# A helical minibinder on the Trp15 face of RimM

The binder covered a patch of RimM, a ribosome maturation factor from a Chloroflexota bacterium, where an exposed loop lay between strands and a short helix. The loop offered aromatic and aliphatic surface, and charged side chains surrounded it.

Target sequence: MEDDFLIVGRVLAPWGLRGDLKSEVITDFPQRFAPNSKVYIDGIAMTIERSRFQKGNVILKLAGIDSIEQVEPLRNKYLKVPQSEAIPLENDQYYHHQLIGLEVITSRGKQIGSIADILPTGSNDVYVVKGNGKEYLIPAINDVVVQIDLDKGIMIIEEIKDLL

Starting binder, 78 residues: DEELYEELDDIYEELDDIDDELLEGGYKDKKAIKIGLKKYQIVYKKMDRVVIKITGGKYNPSPYSEIDTRIKKVKRLQ

This is the structural model for those sequences.
């Protein structure tokens, strides 16, 4: 029962008059709160109609919950997803917050700087790496990014001549 | 009408901003607490005006209980 579910949030309070609620975010996967996603409260599936993030919380509108009175019984209840629907972060999938601040080191051991920003593009992200008064734009592609070690707080890149 | 609901969203965000200001001081900064309590009372009046406009005078006390709970919590921590 509880062994089959992961907690992804907790209902904190009603928001407004039309059934919106504020929930704590307990997952590093914000797409769990995307519209049309399902979450479970007390084992009951609830479809998310809309969501928006606000200061580390999420404001949710759940299908069928249309008033403050319907939200009040949900206060302090956990939002859960089945483990079978959990999305593991594996094989080069990382959230931006996991990458900001990583130390960038070349495959030959040279420290380049730290990731300060990530610029999304249509095909791949670009890491903005700042160090020693310089700024580098590192494309997030397999030929360039060799390894990401979140436990050590580092990203290893290939020393490609025109990149640096 | 959607403008009134947007205004209500802003009021809820203002409540969260006041909460954050008090949290920064660990609920121990007496000057910040006094200011925060005044801000909660101002937000209460704003919410009351907006809620009356939305509901046509059909009062719903649940939005006010969120502010009342915050005020009681802060007063107990003094």
């Amino acid at each position: 029962m509880e062994d089959d579910f992961l907690i992804v949030g907790r209902v904190l309070a009603p928001w407004g008059l039309r059934g919106d609620l504020k929930s704590e975010v307990i997952t590093d996967f914000p797409q769990r709160f995307a519209p049309n996603s399902k979450v479970y409260i007390d084992g009951i599936a609830m479809t998310i109609e809309r969501s928006r993030f606000q200061k580390g919380n999420v404001i949710l509108k759940l299908a069928g919950i249309d008033s403050i009175e319907q939200v009040e019984p949900l206060r302090n209840k956990y939002l859960k997803v089945p483990q079978s629907e959990a999305i593991p972060l594996e094989n080069d999938q990382y959230y931006h917050h996991q990458l900001i601040g990583l130390e960038v080191i070349t495959s030959r051991g040279k420290q380049i700087g730290s990731i300060a920003d990530i610029l999304p593009t249509g095909s791949n992200d670009v890491y903005v790496v700042k160090g020693n008064g310089k700024e580098y734009l590192i494309p997030a592609i397999n030929d360039v990014v060799v390894q990401i070690d979140l436990d050590k707080g580092i990203m290893i890149i290939e020393e490609i001549k025109d990149l640096l | 009408d959607e403008e009134l609901y947007e205004e209500l969203d802003d009021i809820y965000e203002e409540l969260d901003d006041i909460d954050d200001e008090l949290l920064e001081g660990g609920y121990k900064d007496k000057k910040a607490i006094k200011i925060g309590l005044k801000k909660y009372q101002i937000v209460y009046k704003k919410m009351d005006r907006v809620v009356i406009k939305i509901t046509g005078g059909k009062y719903n006390p649940s939005p006010y209980s969120e502010i009342d709970t915050r005020i009681k919590k802060v007063k107990r921590l003094q």

The binder's first helix ran along the target's Trp15, Gly16, Leu17 and Arg18, presenting acidic groups to Arg18, Lys22, Arg52 and Lys55. Its second helix touched Leu17, and its third reached Ile68 and Arg75. All structures and binding effects here were model predictions, and experiments might show otherwise. Each round altered the template, the best design up to that point.

## The first helix and the Ile68 patch

Round 1 combined D16L and S62Y, and the variant was predicted to bind far worse. No reliable complex emerged. The binder's Asp16 had formed a salt bridge with the target's Lys22 and a hydrogen bond to Gln54, neither possible for leucine. Tyrosine may also have crowded the target's Ile68, where serine had rested.

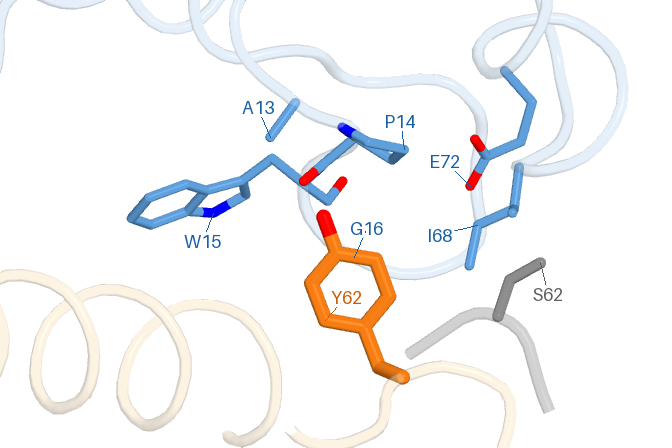
S62Y laid onto the earlier pose near the target's Trp15, Ile68 and Glu72, with the old side chain gray, the new one orange and target residues blue. Here and below, any dashes link polar atoms that lie close in one sampled model; the text counts only contacts that most of the models share.

In round 2, Y12Q with E13S scored far below the template, leaving the pose uncertain. The binder's Tyr12 had covered the target's Trp15 and Gly16 and hydrogen-bonded to the Gly16 backbone, while Glu13 had touched Trp15 and paired with Arg52. The replacements removed both a ring and a charge.

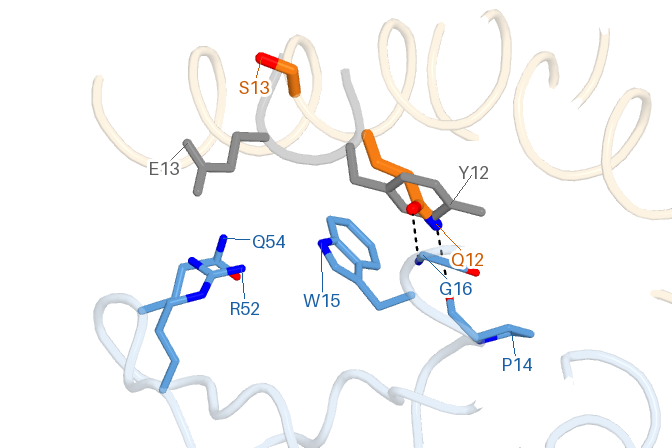
Y12Q and E13S beside the target's Trp15, Gly16, Arg52 and Gln54.

Round 3 brought E21L and P63V, which scored above the starting design and were carried forward. Binder position 21 made no lasting contact with either side chain. Val63 kept proline's contact with the target's Leu17 but lost the one with Ile68, so the contacts did not explain the gain.

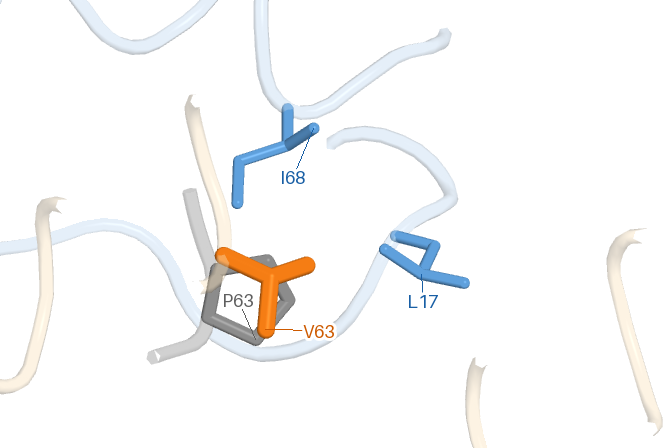
P63V near the target's Leu17 and Ile68.

With E2G and S62M, round 4 was predicted to bind worse. Methionine extended the binder's reach from the target's Ile68 to Glu69 and Glu72, and the binder's Asp9 settled against Trp15. Glycine, however, gave up Glu2's salt bridge to the target's Arg18 and generally destabilizes helices, which may have outweighed the added packing.

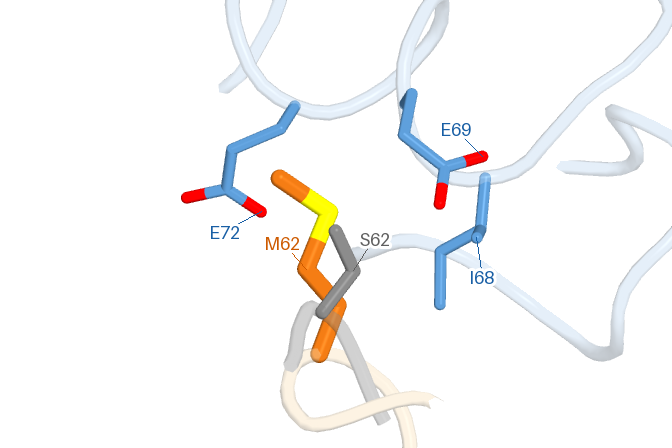
S62M beside the target's Ile68, Glu69 and Glu72.

## Around Leu17 and Arg18

V51F and S62N, in round 5, scored far below the template. No dependable pose was found. The binder's Val51 had made no persistent target contact, so phenylalanine may have disturbed the binder's own packing; asparagine, meanwhile, offered a polar amide to the target's nonpolar Ile68.

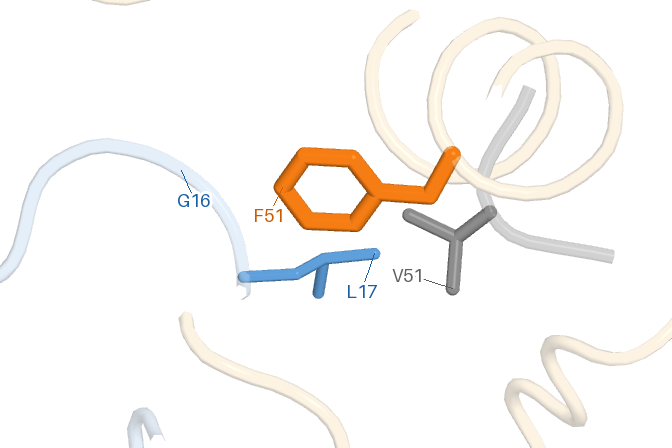
V51F near the target's Gly16 and Leu17.

Round 6 paired S62K with V63Y, and predicted binding was far worse. The model could not place the binder with confidence. Two small side chains that had met the target's Ile68 and Leu17, respectively, became a long cation and a bulky ring, possibly too much for that space.

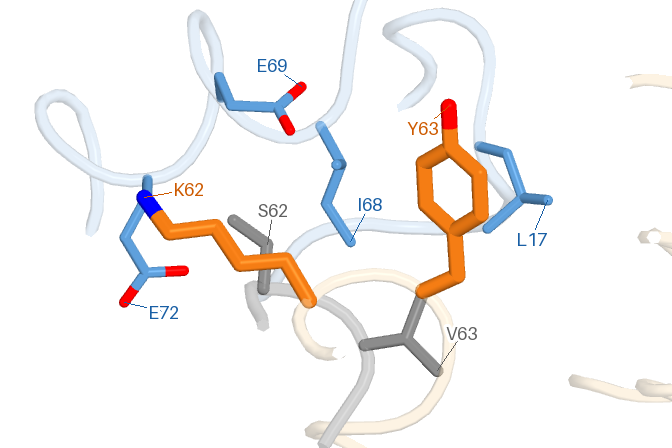
S62K and V63Y near the target's Leu17, Ile68, Glu69 and Glu72.

The round 7 replacements, D16Q and I54W, also scored far below the template and gave no trustworthy complex. The binder's Asp16 had leaned on the target's Trp15 and paired with Lys22, a salt bridge unavailable to neutral glutamine. Tryptophan might also have fitted poorly where the binder's Ile54 had met Leu17.

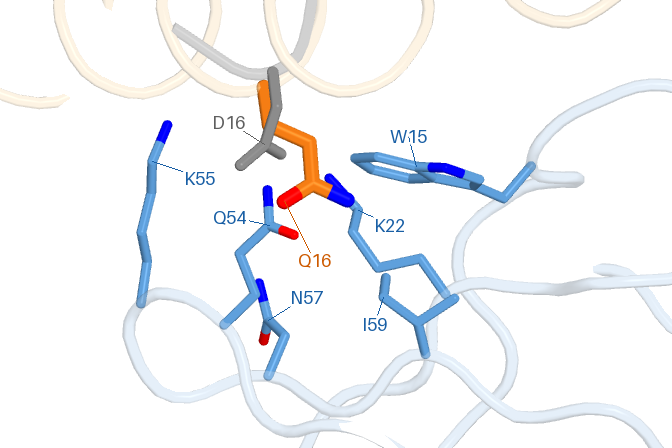
D16Q laid onto the earlier pose near the target's Trp15, Lys22, Gln54 and Lys55.

Round 8 introduced Y5K and S62A, a combination predicted to bind far worse. Its pose was unresolved. The binder's Tyr5 had lain against the target's Arg18, and lysine would have brought a like charge there. Alanine, a modest change beside the target's Ile68, seemed the less likely cause.

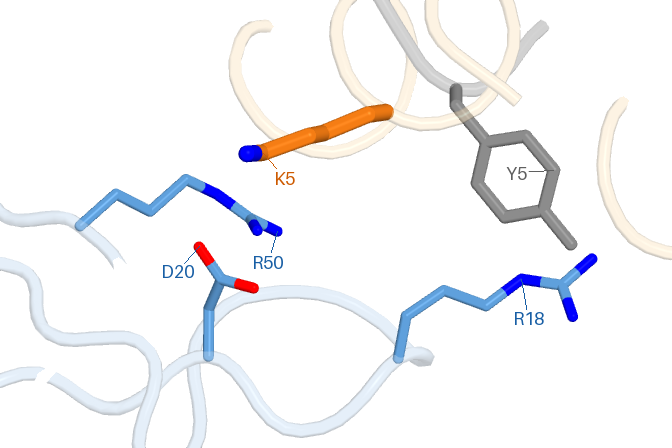
Y5K near the target's Arg18, Asp20 and Arg50.

## The flanks of the loop and the binder's body

In round 9, E13S with S62L scored above the template and replaced it. The binder's Ser13 surrendered the salt bridge to the target's Arg52, but still touched Trp15 and gained a hydrogen bond to Gln54. Leu62 spread across the target's Ile68, Glu69 and Glu72, plausibly providing useful nonpolar cover, although neither replacement was tested alone. That E13S was tolerated here pointed to Y12Q as the likelier problem in round 2.

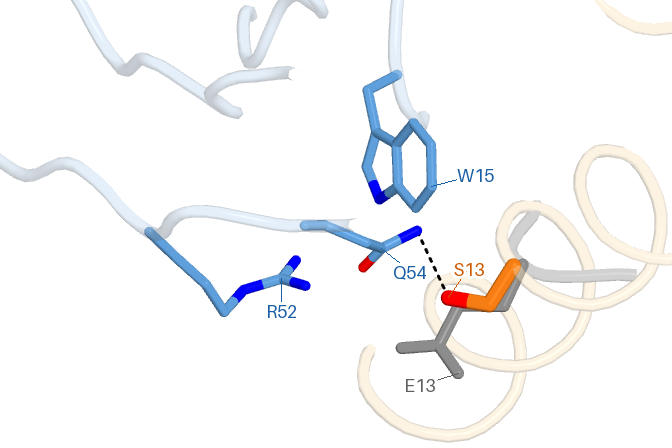
E13S beside the target's Trp15, Arg52 and Gln54.

D9S and E66D made up round 10 and were predicted to bind far worse. No convincing pose remained. The binder's Asp9 had hydrogen-bonded to the target's Trp15 and paired with Arg52, while Glu66 had reached Arg75 despite the like-charged Glu72 nearby. Serine removed what had become Arg52's only salt-bridge partner, and the shorter aspartate may have fallen short of Arg75.

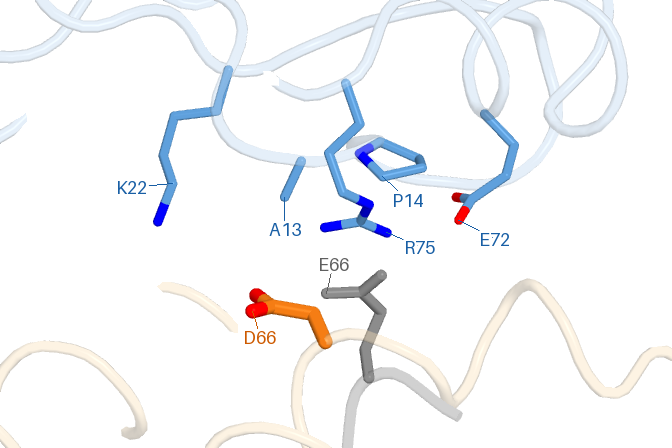
E66D near the target's Lys22, Glu72 and Arg75.

Round 11, with Q41K, D68Y and V74L, scored about level with the template, which was retained. None of these binder positions held a stable target contact before or after, consistent with the neutral result.

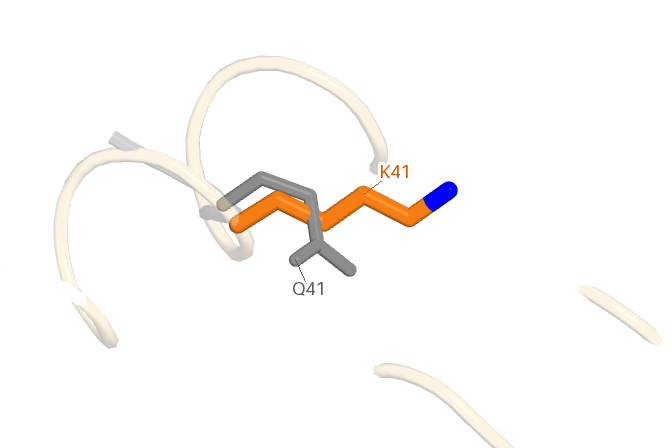
Q41K, with no target residue close enough to be drawn.

Y12H, L62M and E66K together scored far below the template in round 12. The binder's placement became uncertain. Histidine offered a smaller, more polar ring to the target's Trp15 and Gly16, and methionine was more flexible than the leucine on Ile68. Lysine reversed the charge that had paired with the target's Arg75, another plausible cost.

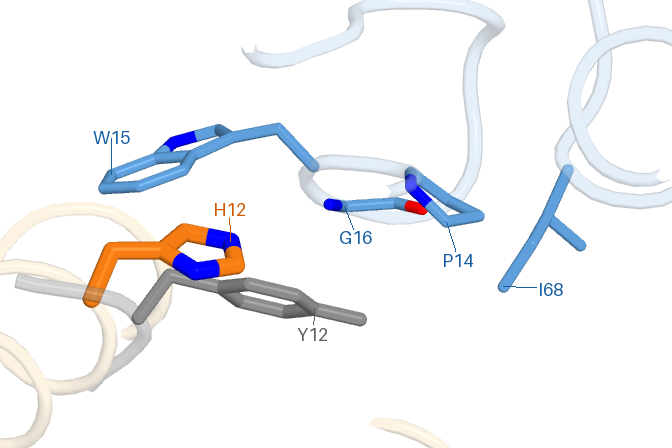
Y12H laid onto the earlier pose near the target's Pro14, Trp15, Gly16 and Ile68.

## Along the Trp15 loop

Round 13 combined Y5H, L8F and D20E and was predicted to bind worse. The binder's His5 kept contact with the target's Arg18, adding a hydrogen bond to it and a contact with Leu17. Phe8 still covered Gly16 and Leu17, and Glu20 still paired with Lys55. Elsewhere, the binder's Asp9 gained packing on Trp15 and Asp16 on Lys55, while Ser13 left Trp15. These contacts gave no clear reason for the decline.

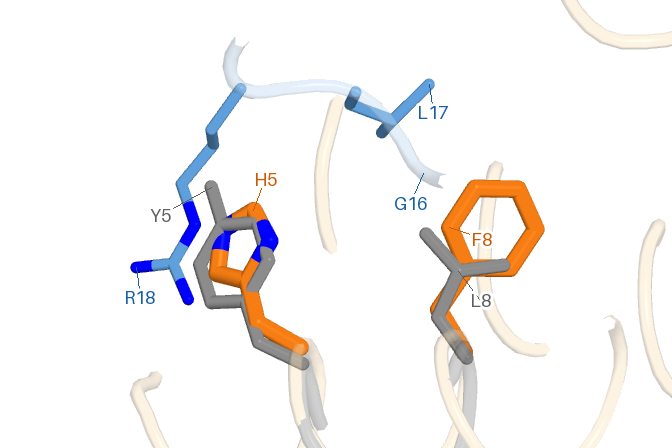
L8F and Y5H beside the target's Gly16, Leu17 and Arg18.

For Y12W, D16Y and T55W in round 14, predicted binding was far worse. The binder's Trp12 extended from the target's Trp15 and Gly16 to Pro14 and Ile68, and Tyr16 lay against Ala13, Trp15 and Lys22; both hydrogen-bonded to the Pro14 backbone. Trp55 rested on Leu17, which threonine had only grazed. Yet the Lys22 salt bridge vanished and the binder's Leu8 left Gly16, suggesting that the added bulk did not repay what it displaced, even though the binder's Arg70 no longer sat near the like-charged Lys22.

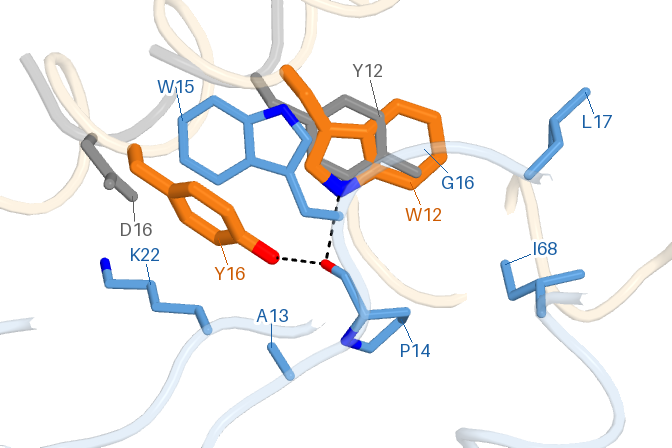
Y12W and D16Y beside the target's Ala13, Pro14, Trp15, Gly16 and Lys22.

## The binder's connecting loop and neighboring helices

Round 15 joined D16E, N60S and R70P and scored far below the template, without a credible pose. Glutamate preserved the charge facing the target's Lys22 but lengthened its reach, and serine may have missed the hydrogen bond from the binder's Asn60 to the target's Glu69. Proline removed a like charge near Lys22, but probably disrupted the third helix.

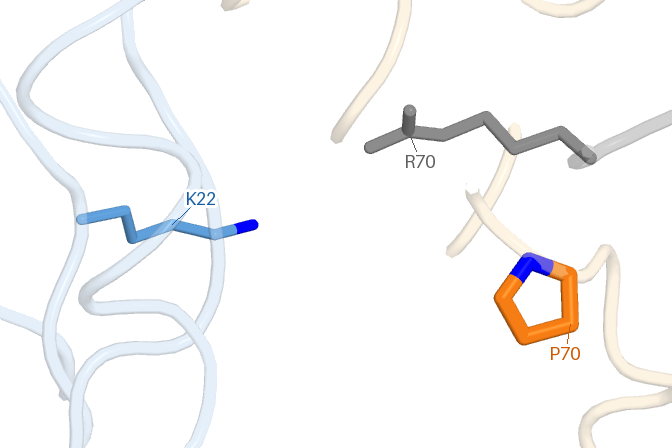
R70P laid onto the earlier pose near the target's Lys22.

In round 16, Y40L, K58N and V74L were predicted to bind better and were adopted. None of these binder positions touched the target consistently, before or after, though the binder's Asn60 gained packing against the target's Glu69. The benefit may have been indirect, through the binder's fold, and could not be assigned to one replacement.

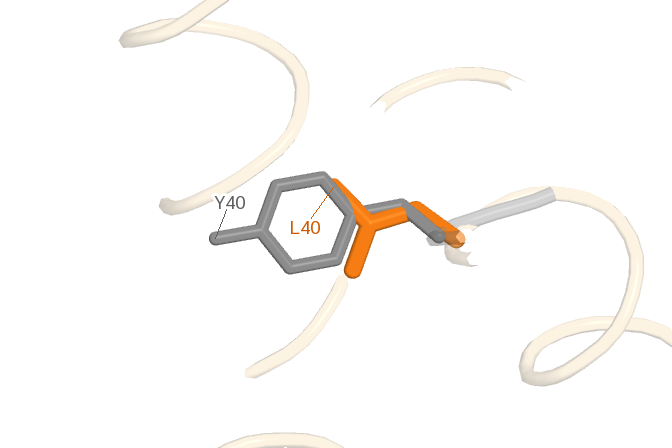
Y40L, with no target residue close enough to be drawn.

## What this surface asked of a binder

The best design came from round 16 and carried E13S, E21L, Y40L, K58N, S62L, P63V and V74L. It had a confidently modelled interface and was predicted to bind far better than the starting design.

Final binder: DEELYEELDDIYSELDDIDDLLLEGGYKDKKAIKIGLKKLQIVYKKMDRVVIKITGGNYNPLVYSEIDTRIKKLKRLQ

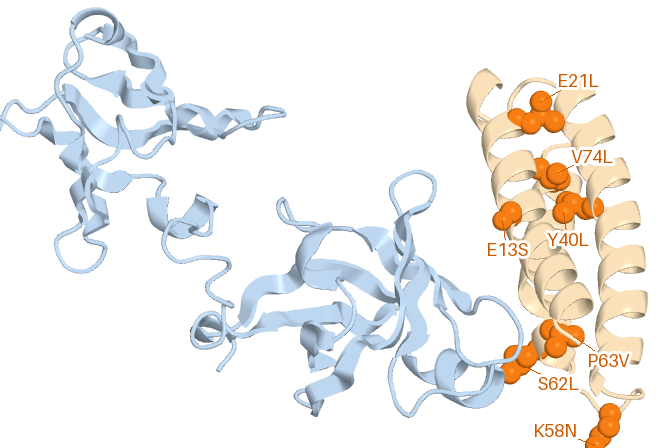
The final complex, with the target pale blue, the binder pale orange and side chains differing from the start as orange spheres.

The predictions favored moderately sized nonpolar contacts along the target's loop: the binder's Tyr12 over Trp15 and Gly16, Tyr5 against Arg18, and Leu8, Ile54 and Val63 around Leu17. Beside these, they favored Leu62 on the target's Ile68, with Asn60 hydrogen-bonded to Glu69.

At the rim, they favored acidic binder residues facing the target's cations: Asp9 at Arg52, Asp16 at Lys22, Asp17 and Asp20 at Lys55, and Glu66 at Arg75. Binder position 13 could do without its charge. Every variant that replaced Tyr12, Asp16 or Glu66 scored far below its template, although always with other replacements present. With that caveat, the predictions argued against removing those features, adding bulky rings around the loop, placing lysine opposite the target's arginines, or putting proline well inside a helix.